The target was an Fe-S oxidoreductase from Actinomycetes.

Target sequence: MSDERPLFSALRAAARSSWQSTVVTALALLYARMLGAKPRFEGRTRLFIASGMRGGFARAGTTVGGVFLTGKDPSARLIRHESVHADQWARYGFTFPVRYWIEELRNPRGKNRFEIEAGLEDGGYVG

Starting nanobody, numbered sequentially along the chain: EVQLVESGGGVVQPGRSLRLSCAASGFTFGNYAMHWVRQAPGKGLEWIGNIDLFGETKYNPSLKSLVTISRDDSTNTLYLQMNSLRAEDTAIYYCARSEYVLTDFILRLYFYWGKGTLVTVSS

Backbone model:
Amino acid sequence: MSDERPLFSALRAAARSSWQSTVVTALALLYARMLGAKPRFEGRTRLFIASGMRGGFARAGTTVGGVFLTGKDPSARLIRHESVHADQWARYGFTFPVRYWIEELRNPRGKNRFEIEAGLEDGGYVG
Amino acid sequence: EVQLVESGGGVVQPGRSLRLSCAASGFTFGNYAMHWVRQAPGKGLEWIGNIDLFGETKYNPSLKSLVTISRDDSTNTLYLQMNSLRAEDTAIYYCARSEYVLTDFILRLYFYWGKGTLVTVSS
């Protein structure tokens, strides 16, 4: 029948109640729907998972606001990793992509502090 | 195609234990919450409990002391351990996958059900 989780509630949960991340999350959901994904909401991690996208720049996997955009259904460990990126989006808001890219330039891949916080093993960074 | 096939049902004496299995295929089992639900003759559906993708469980308070749910993601199998079985535990037992999916602008709860396995607790 009707779900027990209204869209607004799930949107706010995925955005960790950040108004900036709520905006980003809503736009990411629209983008995913346009590319053919049927986003599902994972309640434990408070993350939308938009798998099955048939193209687009985020097909390889990235979290935008509270939405994990991916081409294939992810593992539970990767979902946990990406849920920390949703926390980071809520913490830094619209500035997070810029902060992430500056950090990536200075400390790439497994040395990036945002990736360390998200859990290197869960994210596939070994060593 | 999503498929859930329960097994392990049958006739069992009161006071005994029984373990049910649910074989899953057609989806990535390890990243979904899974549920057990039962239906006694002439009764409605009764939720037994669930287990999330990280292995954490929640149970119907009235059954919590009698049941244990577990999962083995390497074999795509969901388990229900039932102890101290009573005649009122006679039912068809179903496993189910649930998910919230964004359709249009509404987040809807979907269930995928197995065929069920009959457990009869009888002297």

All structures and effects on binding described here were computed, not measured.

The first design changed the binder's Val101 to Ile in CDR3 and was predicted to be neutral. Both side chains rested against the target's Lys38, so the extra carbon found no new partner. The parent sequence, meaning the best design so far, kept valine.

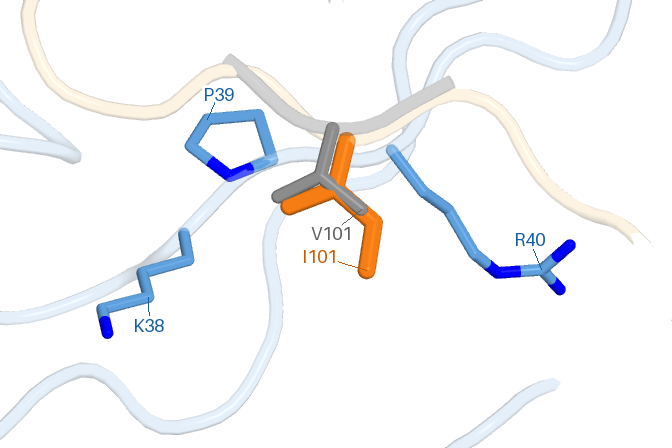
Val101 to Ile beside target Lys38, Pro39 and Arg40, with the old side chain gray, the new one orange and the target's residues blue. Each close-up shows one of several predicted models, with close polar atoms joined by dashes; some don't hold up in repeat predictions, and the text doesn't count them.

Ile106 to Leu, also in CDR3, left computed binding about the same. Neither isomer made steady contact with the target, and the edit was not kept.

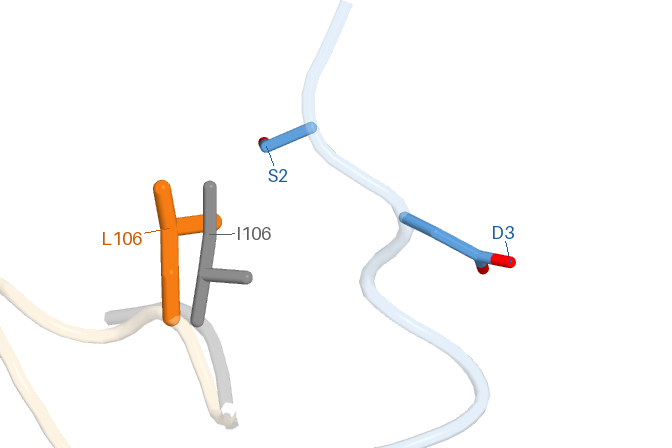
Ile106 to Leu, with target Ser2 and Asp3.

Leu107 to Trp was predicted to be severely damaging. This CDR3 leucine had lain against the target's Arg5 and Phe41, whereas the tryptophan variant could not be placed on the target with confidence. The indole was probably too large for the space.

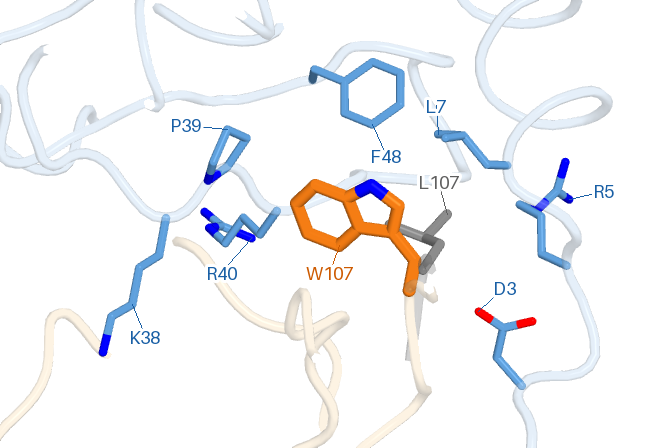
Leu107 to Trp, laid onto the parent's pose, with target Arg5, Leu7, Pro39 and Phe48.

With Asn31 to Lys in CDR1, computed binding went down sharply. Asparagine had hydrogen-bonded to the target's Arg40 and Pro74 backbone and touched its Ile79. No reliable binding mode emerged for lysine, whose long, positive side chain may have been unable to make those short-range bonds beside an arginine.

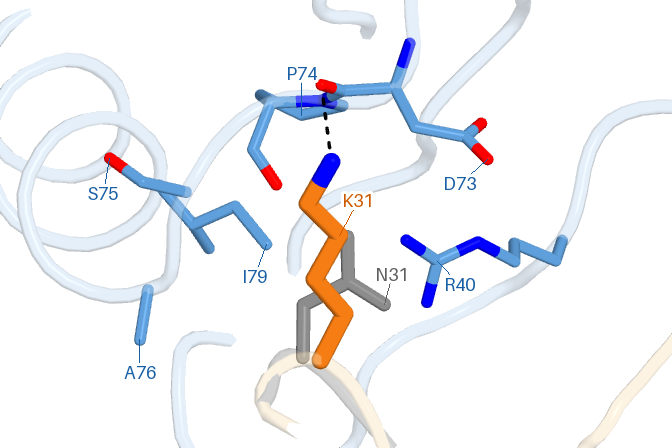
Asn31 to Lys among target Arg40, Asp73, Pro74 and Ile79.

Leu53 to Trp in CDR2 made the nanobody far less likely to bind, by the model. Leucine had fitted against the target's Glu42 and Ala76, where a strand and a helix came together. With tryptophan the complex became uncertain, suggesting little room for a large ring.

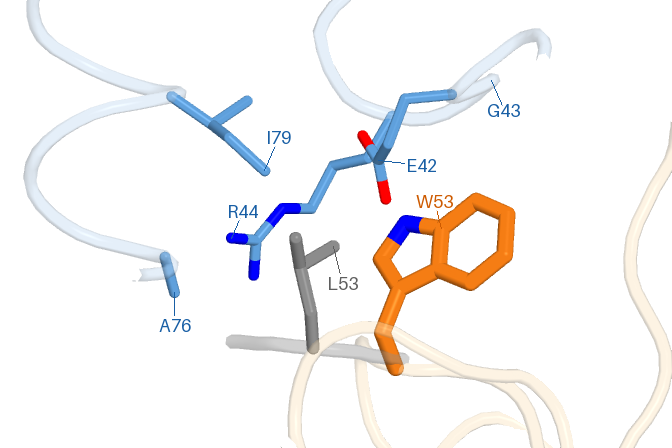
Leu53 to Trp, with target Glu42, Arg44, Ala76 and Ile79.

The predicted effect of Asp52 to Pro in CDR2 was strongly negative. Aspartate had formed a salt bridge with the target's Arg44, and the variant had no dependable placement. Proline removed the charge and may also have distorted the loop, so either could have been responsible.

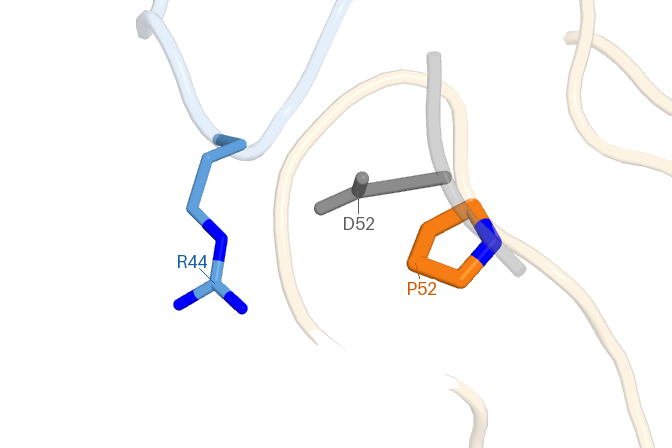
Asp52 to Pro beside target Arg44.

The next design combined Lys58 to Glu in CDR2 with Thr103 to Tyr in CDR3 and was predicted to be highly deleterious. Lys58 had lacked a steady partner, and Thr103 had only grazed the target's Arg33. These sparse contacts did not explain why no convincing complex formed, and neither edit could be blamed alone.

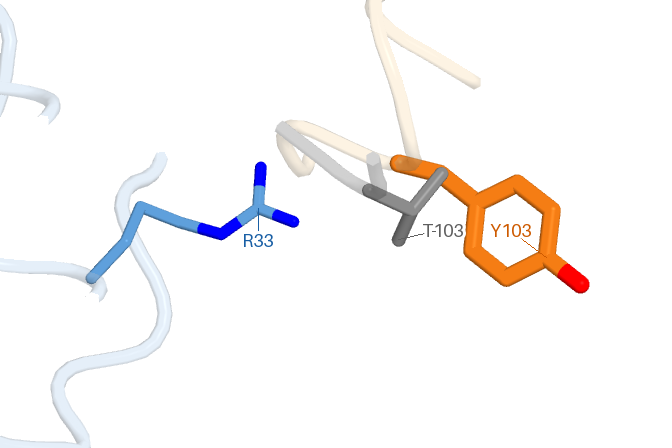
Thr103 to Tyr beside target Arg33.

Ser98 to Val and Phe111 to Tyr, made together in CDR3, were predicted to be beneficial and gave the new parent sequence. Position 98 had no steady target contact before or after, while Tyr111 reached the target's Met1, which phenylalanine had not. The binder's Tyr100 gained a hydrogen bond to the backbone of target Asp3. In CDR1, Asn31 traded its bonds with target Arg40 for contact with Ser75 and a bond to the Ala76 backbone, and Thr28 stopped leaning on target Asp73. The pair may have shifted how the loops sat, but their contributions were not separated.

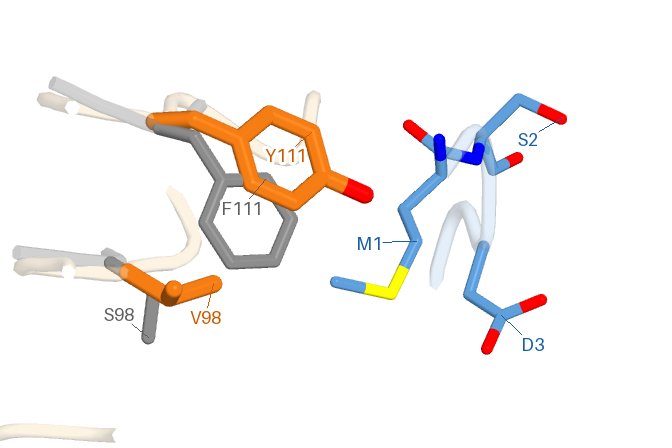
Ser98 to Val and Phe111 to Tyr, with target Met1, Ser2 and Asp3.

Computed binding went down with Phe54 to Tyr in CDR2. Tyrosine kept the ring's contacts with the target's Arg44, Thr45, Ala76 and Arg80 and added hydrogen bonds to the backbone of the last two. However, the binder's Glu56 lost its salt bridge to target Arg44, and Tyr111 came off target Met1. Accommodating the hydroxyl apparently cost more than its bonds returned.

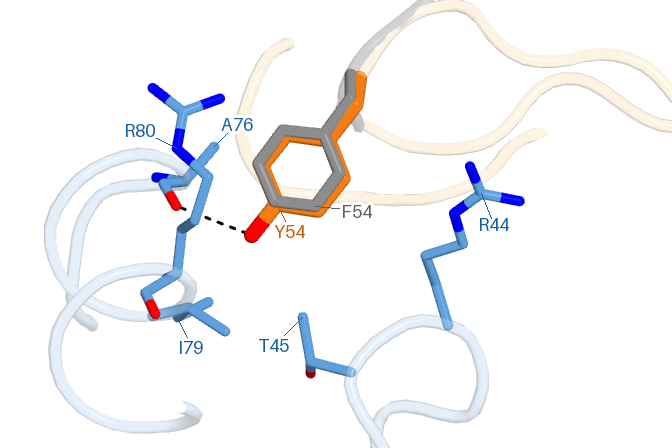
Phe54 to Tyr among target Arg44, Thr45, Ala76 and Arg80.

Val101 to Ile, repeated on the new parent sequence, was again predicted to be neutral and was not kept. Either residue lay against the target's Lys38. An added contact between binder Leu53 and target Arg44 made no evident difference.

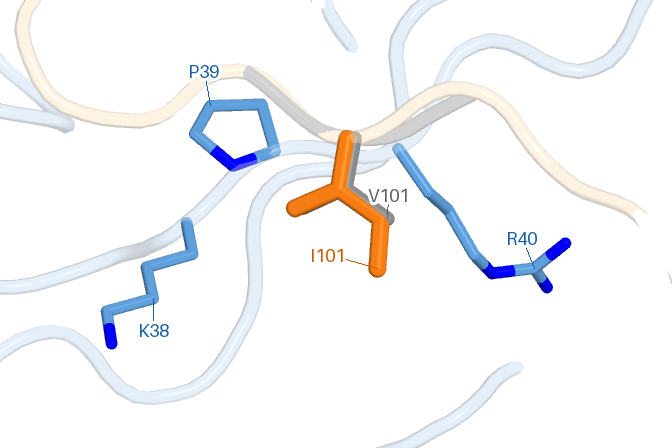
Val101 to Ile, with target Lys38, Pro39 and Arg40.

Gly30 to Ser in CDR1 was predicted to be tolerated without gain, so glycine stayed. Both residues only brushed the target's Ala76. Nearby, binder Thr28 replaced Tyr32 as a hydrogen-bond partner of target Asp73, Asn31 regained a backbone bond to target Arg40, and Leu53 met target Arg44, with no apparent net effect.

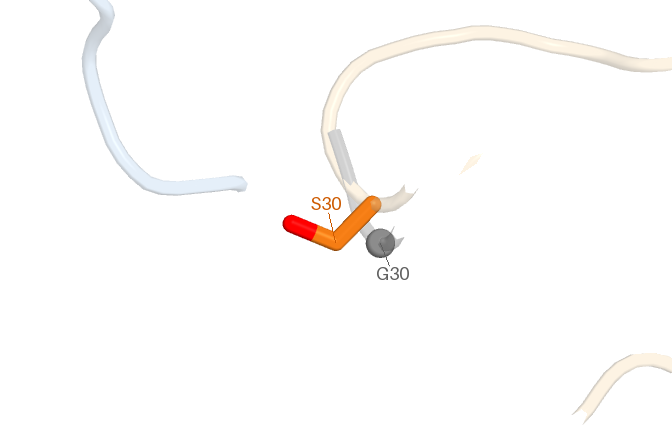
Gly30 to Ser, with no target residue close enough to be drawn.

Pairing Leu102 to Ser with Leu109 to Tyr in CDR3 had a large negative predicted effect. Leu102 had nestled among the target's Leu7, Leu29, Arg33 and Pro39, bonding backbone to backbone with Pro39, while Leu109 had no steady contact in this parent sequence. The variant could not be reliably positioned. A small polar serine in that mostly hydrophobic patch was a plausible cause, though neither edit was tested alone.

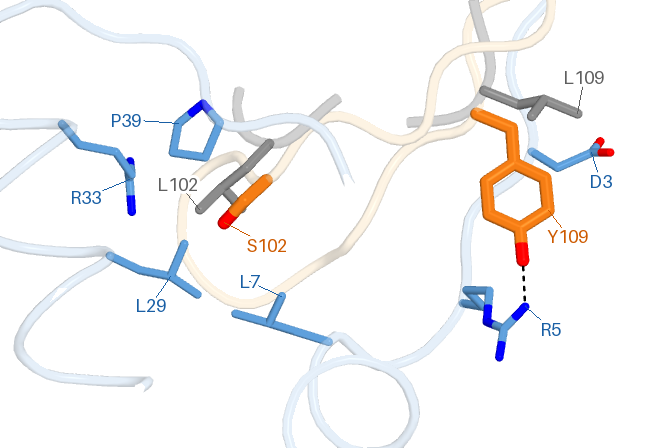
Leu102 to Ser and Leu109 to Tyr, with target Asp3, Leu7, Leu29, Arg33 and Pro39.

A design carrying Tyr100 to Lys and Leu102 to Ile was less likely to bind, by the model. Lysine kept the backbone bond to the target's Phe41 and leaned on that residue, but lost tyrosine's contacts with Glu4 and Arg5 and its bond to Asp3. Isoleucine retained all of leucine's partners and added target Phe48. This pointed toward the loss of the tyrosine, without isolating it.

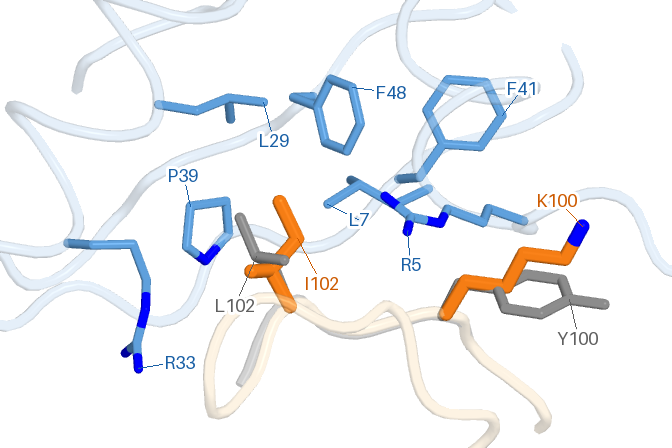
Tyr100 to Lys and Leu102 to Ile, with target Arg5, Leu7, Pro39, Phe41 and Phe48.

Glu99 to Arg in CDR3 sent computed binding steeply down. Glutamate had made only marginal contact with the target's Arg40, yet the variant had no trustworthy bound arrangement. Reversing the charge may have set two arginines repelling each other.

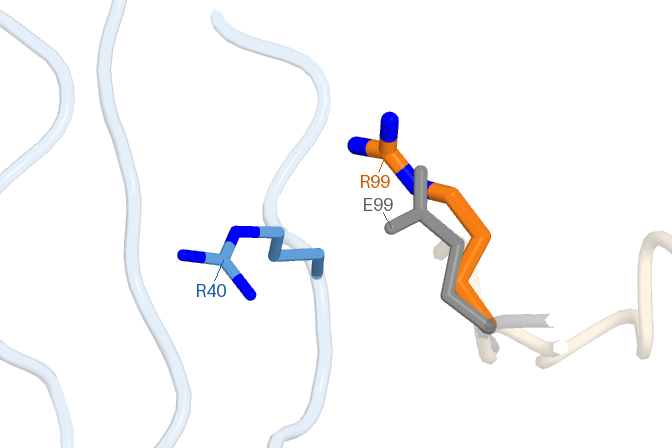
Glu99 to Arg beside target Arg40.

Asn31 to Glu was predicted to be very damaging. Glutamate still touched the target's Ser75, but lost the hydrogen bonds to the Pro74 and Ala76 backbone and brought a negative charge close to Asp73. Unlike an amide, a carboxylate cannot donate a hydrogen bond, which probably compounded the repulsion.

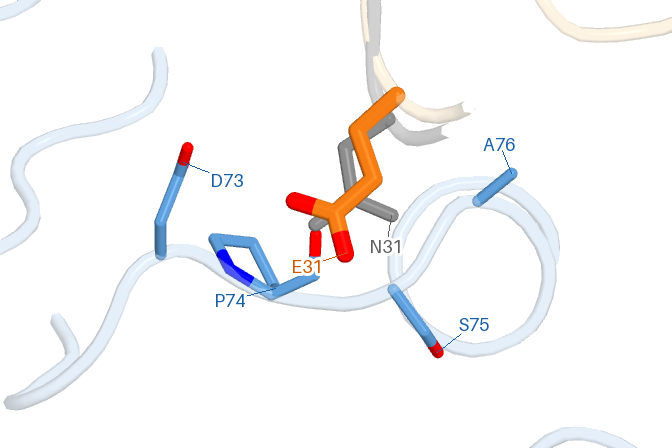
Asn31 to Glu, with target Asp73, Pro74, Ser75 and Ala76.

Phe54 to Leu was predicted to be advantageous and entered the parent sequence. Leucine stayed against the target's Arg44 and Arg80 while giving up Thr45 and Ala76. In CDR1, Thr28 took over from Tyr32 in bonding to target Asp73, and Asn31 recovered its backbone bond to target Arg40 and exchanged contact with Ser75 for Ile79. Together with the tyrosine result, this suggested that a smaller nonpolar residue let the neighboring loops settle better.

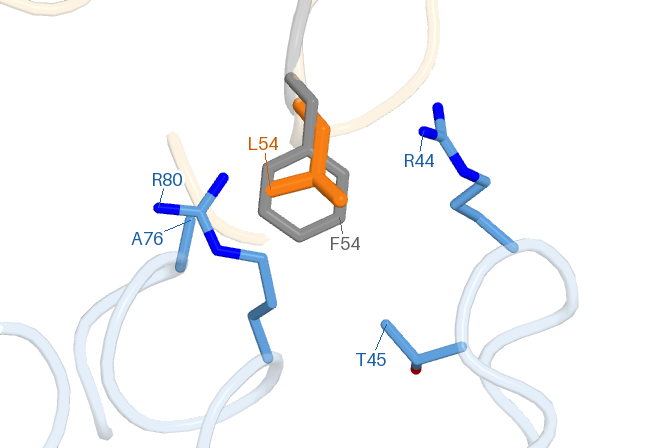
Phe54 to Leu among target Arg44, Thr45, Ala76 and Arg80.

With Asn31 to Ser, computed binding went up, and the edit was carried forward. Serine lost contact with the target's Ile79 but preserved the bonds to Arg40 and to the Pro74 and Ala76 backbone. The binder's Tyr32 now hydrogen-bonded to target Arg40 and Asp73 and rested on the latter, while Thr28 lost its Asp73 bond. Given the lysine and glutamate results, this site seemed to suit a short, uncharged hydrogen-bonding side chain.

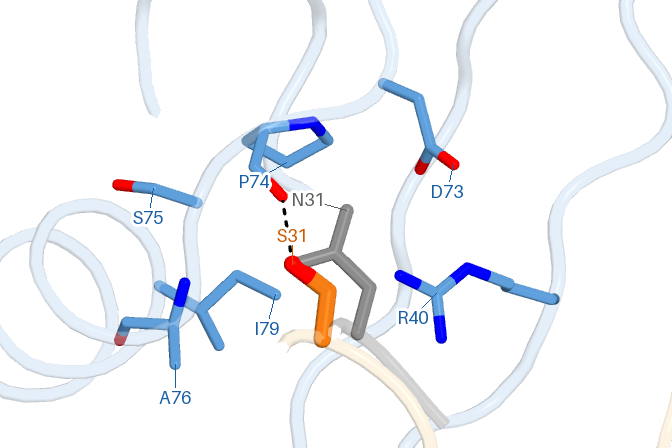
Asn31 to Ser, with target Arg40, Asp73, Pro74 and Ala76.

Ile106 to Thr was predicted to be neutral and was not adopted. Threonine lay against the target's Glu4, which isoleucine had only skimmed. As with the earlier leucine, the side chain at this position seemed to matter little.

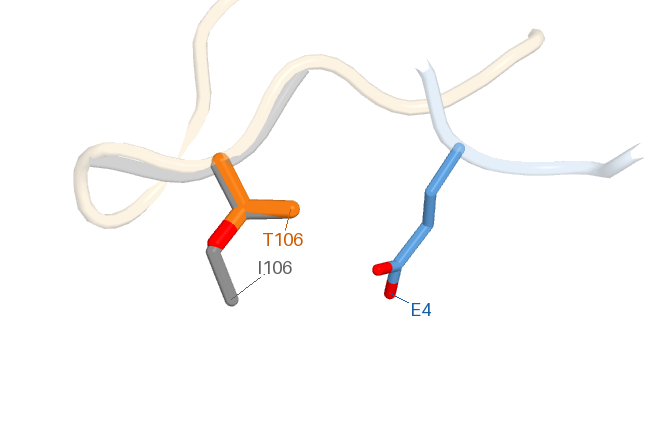
Ile106 to Thr beside target Glu4.

The best design carried Asn31 to Ser, Phe54 to Leu, Ser98 to Val and Phe111 to Tyr. Its computed binding was far above that of the starting nanobody, and its interface was modelled with confidence.

Final sequence: EVQLVESGGGVVQPGRSLRLSCAASGFTFGSYAMHWVRQAPGKGLEWIGNIDLLGETKYNPSLKSLVTISRDDSTNTLYLQMNSLRAEDTAIYYCARVEYVLTDFILRLYYYWGKGTLVTVSS

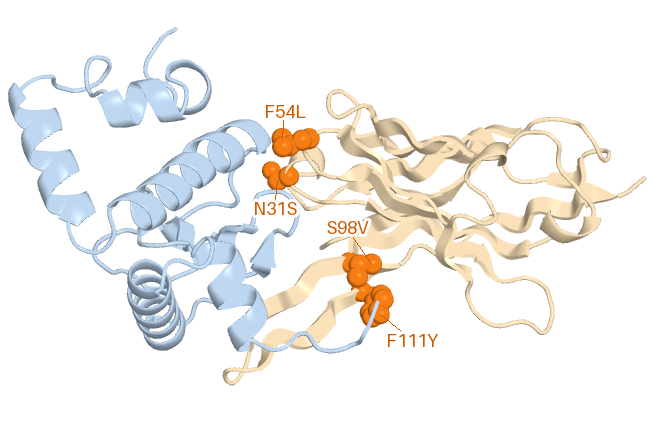
The whole final complex, with the target pale blue, the binder pale orange and the side chains that differ from the start as orange spheres.

The predictions favored a binder that engaged this target with all three CDRs. In CDR1, they preferred a small, neutral, polar residue at 31 to bond with the target's Pro74 and Ala76 backbone, next to a Tyr32 that bridged target Arg40 and Asp73. In CDR2, the acidic Asp52 and Glu56 held target Arg44, and leucines at 53 and 54 did better than the aromatics tried there.

In CDR3, the modelled interface rested on backbone bonds from Tyr100, Leu102, Leu107 and Leu109 to the target's Phe41, Pro39, Arg5 and Asp3, respectively, with a salt bridge from Arg108 to target Glu4. The favored side chains were tyrosine at 100, medium-sized aliphatic residues at 102 and 107 around target Leu7, and Val98 with Tyr111 as a pair. Positions 30, 101 and 106 accepted modest edits without predicted gain. The predictions disfavored either charge at 31, proline at 52, tryptophan at 53 or 107, tyrosine at 54 and arginine at 99, along with the paired edits that included Lys100, Ser102, or Glu58 and Tyr103.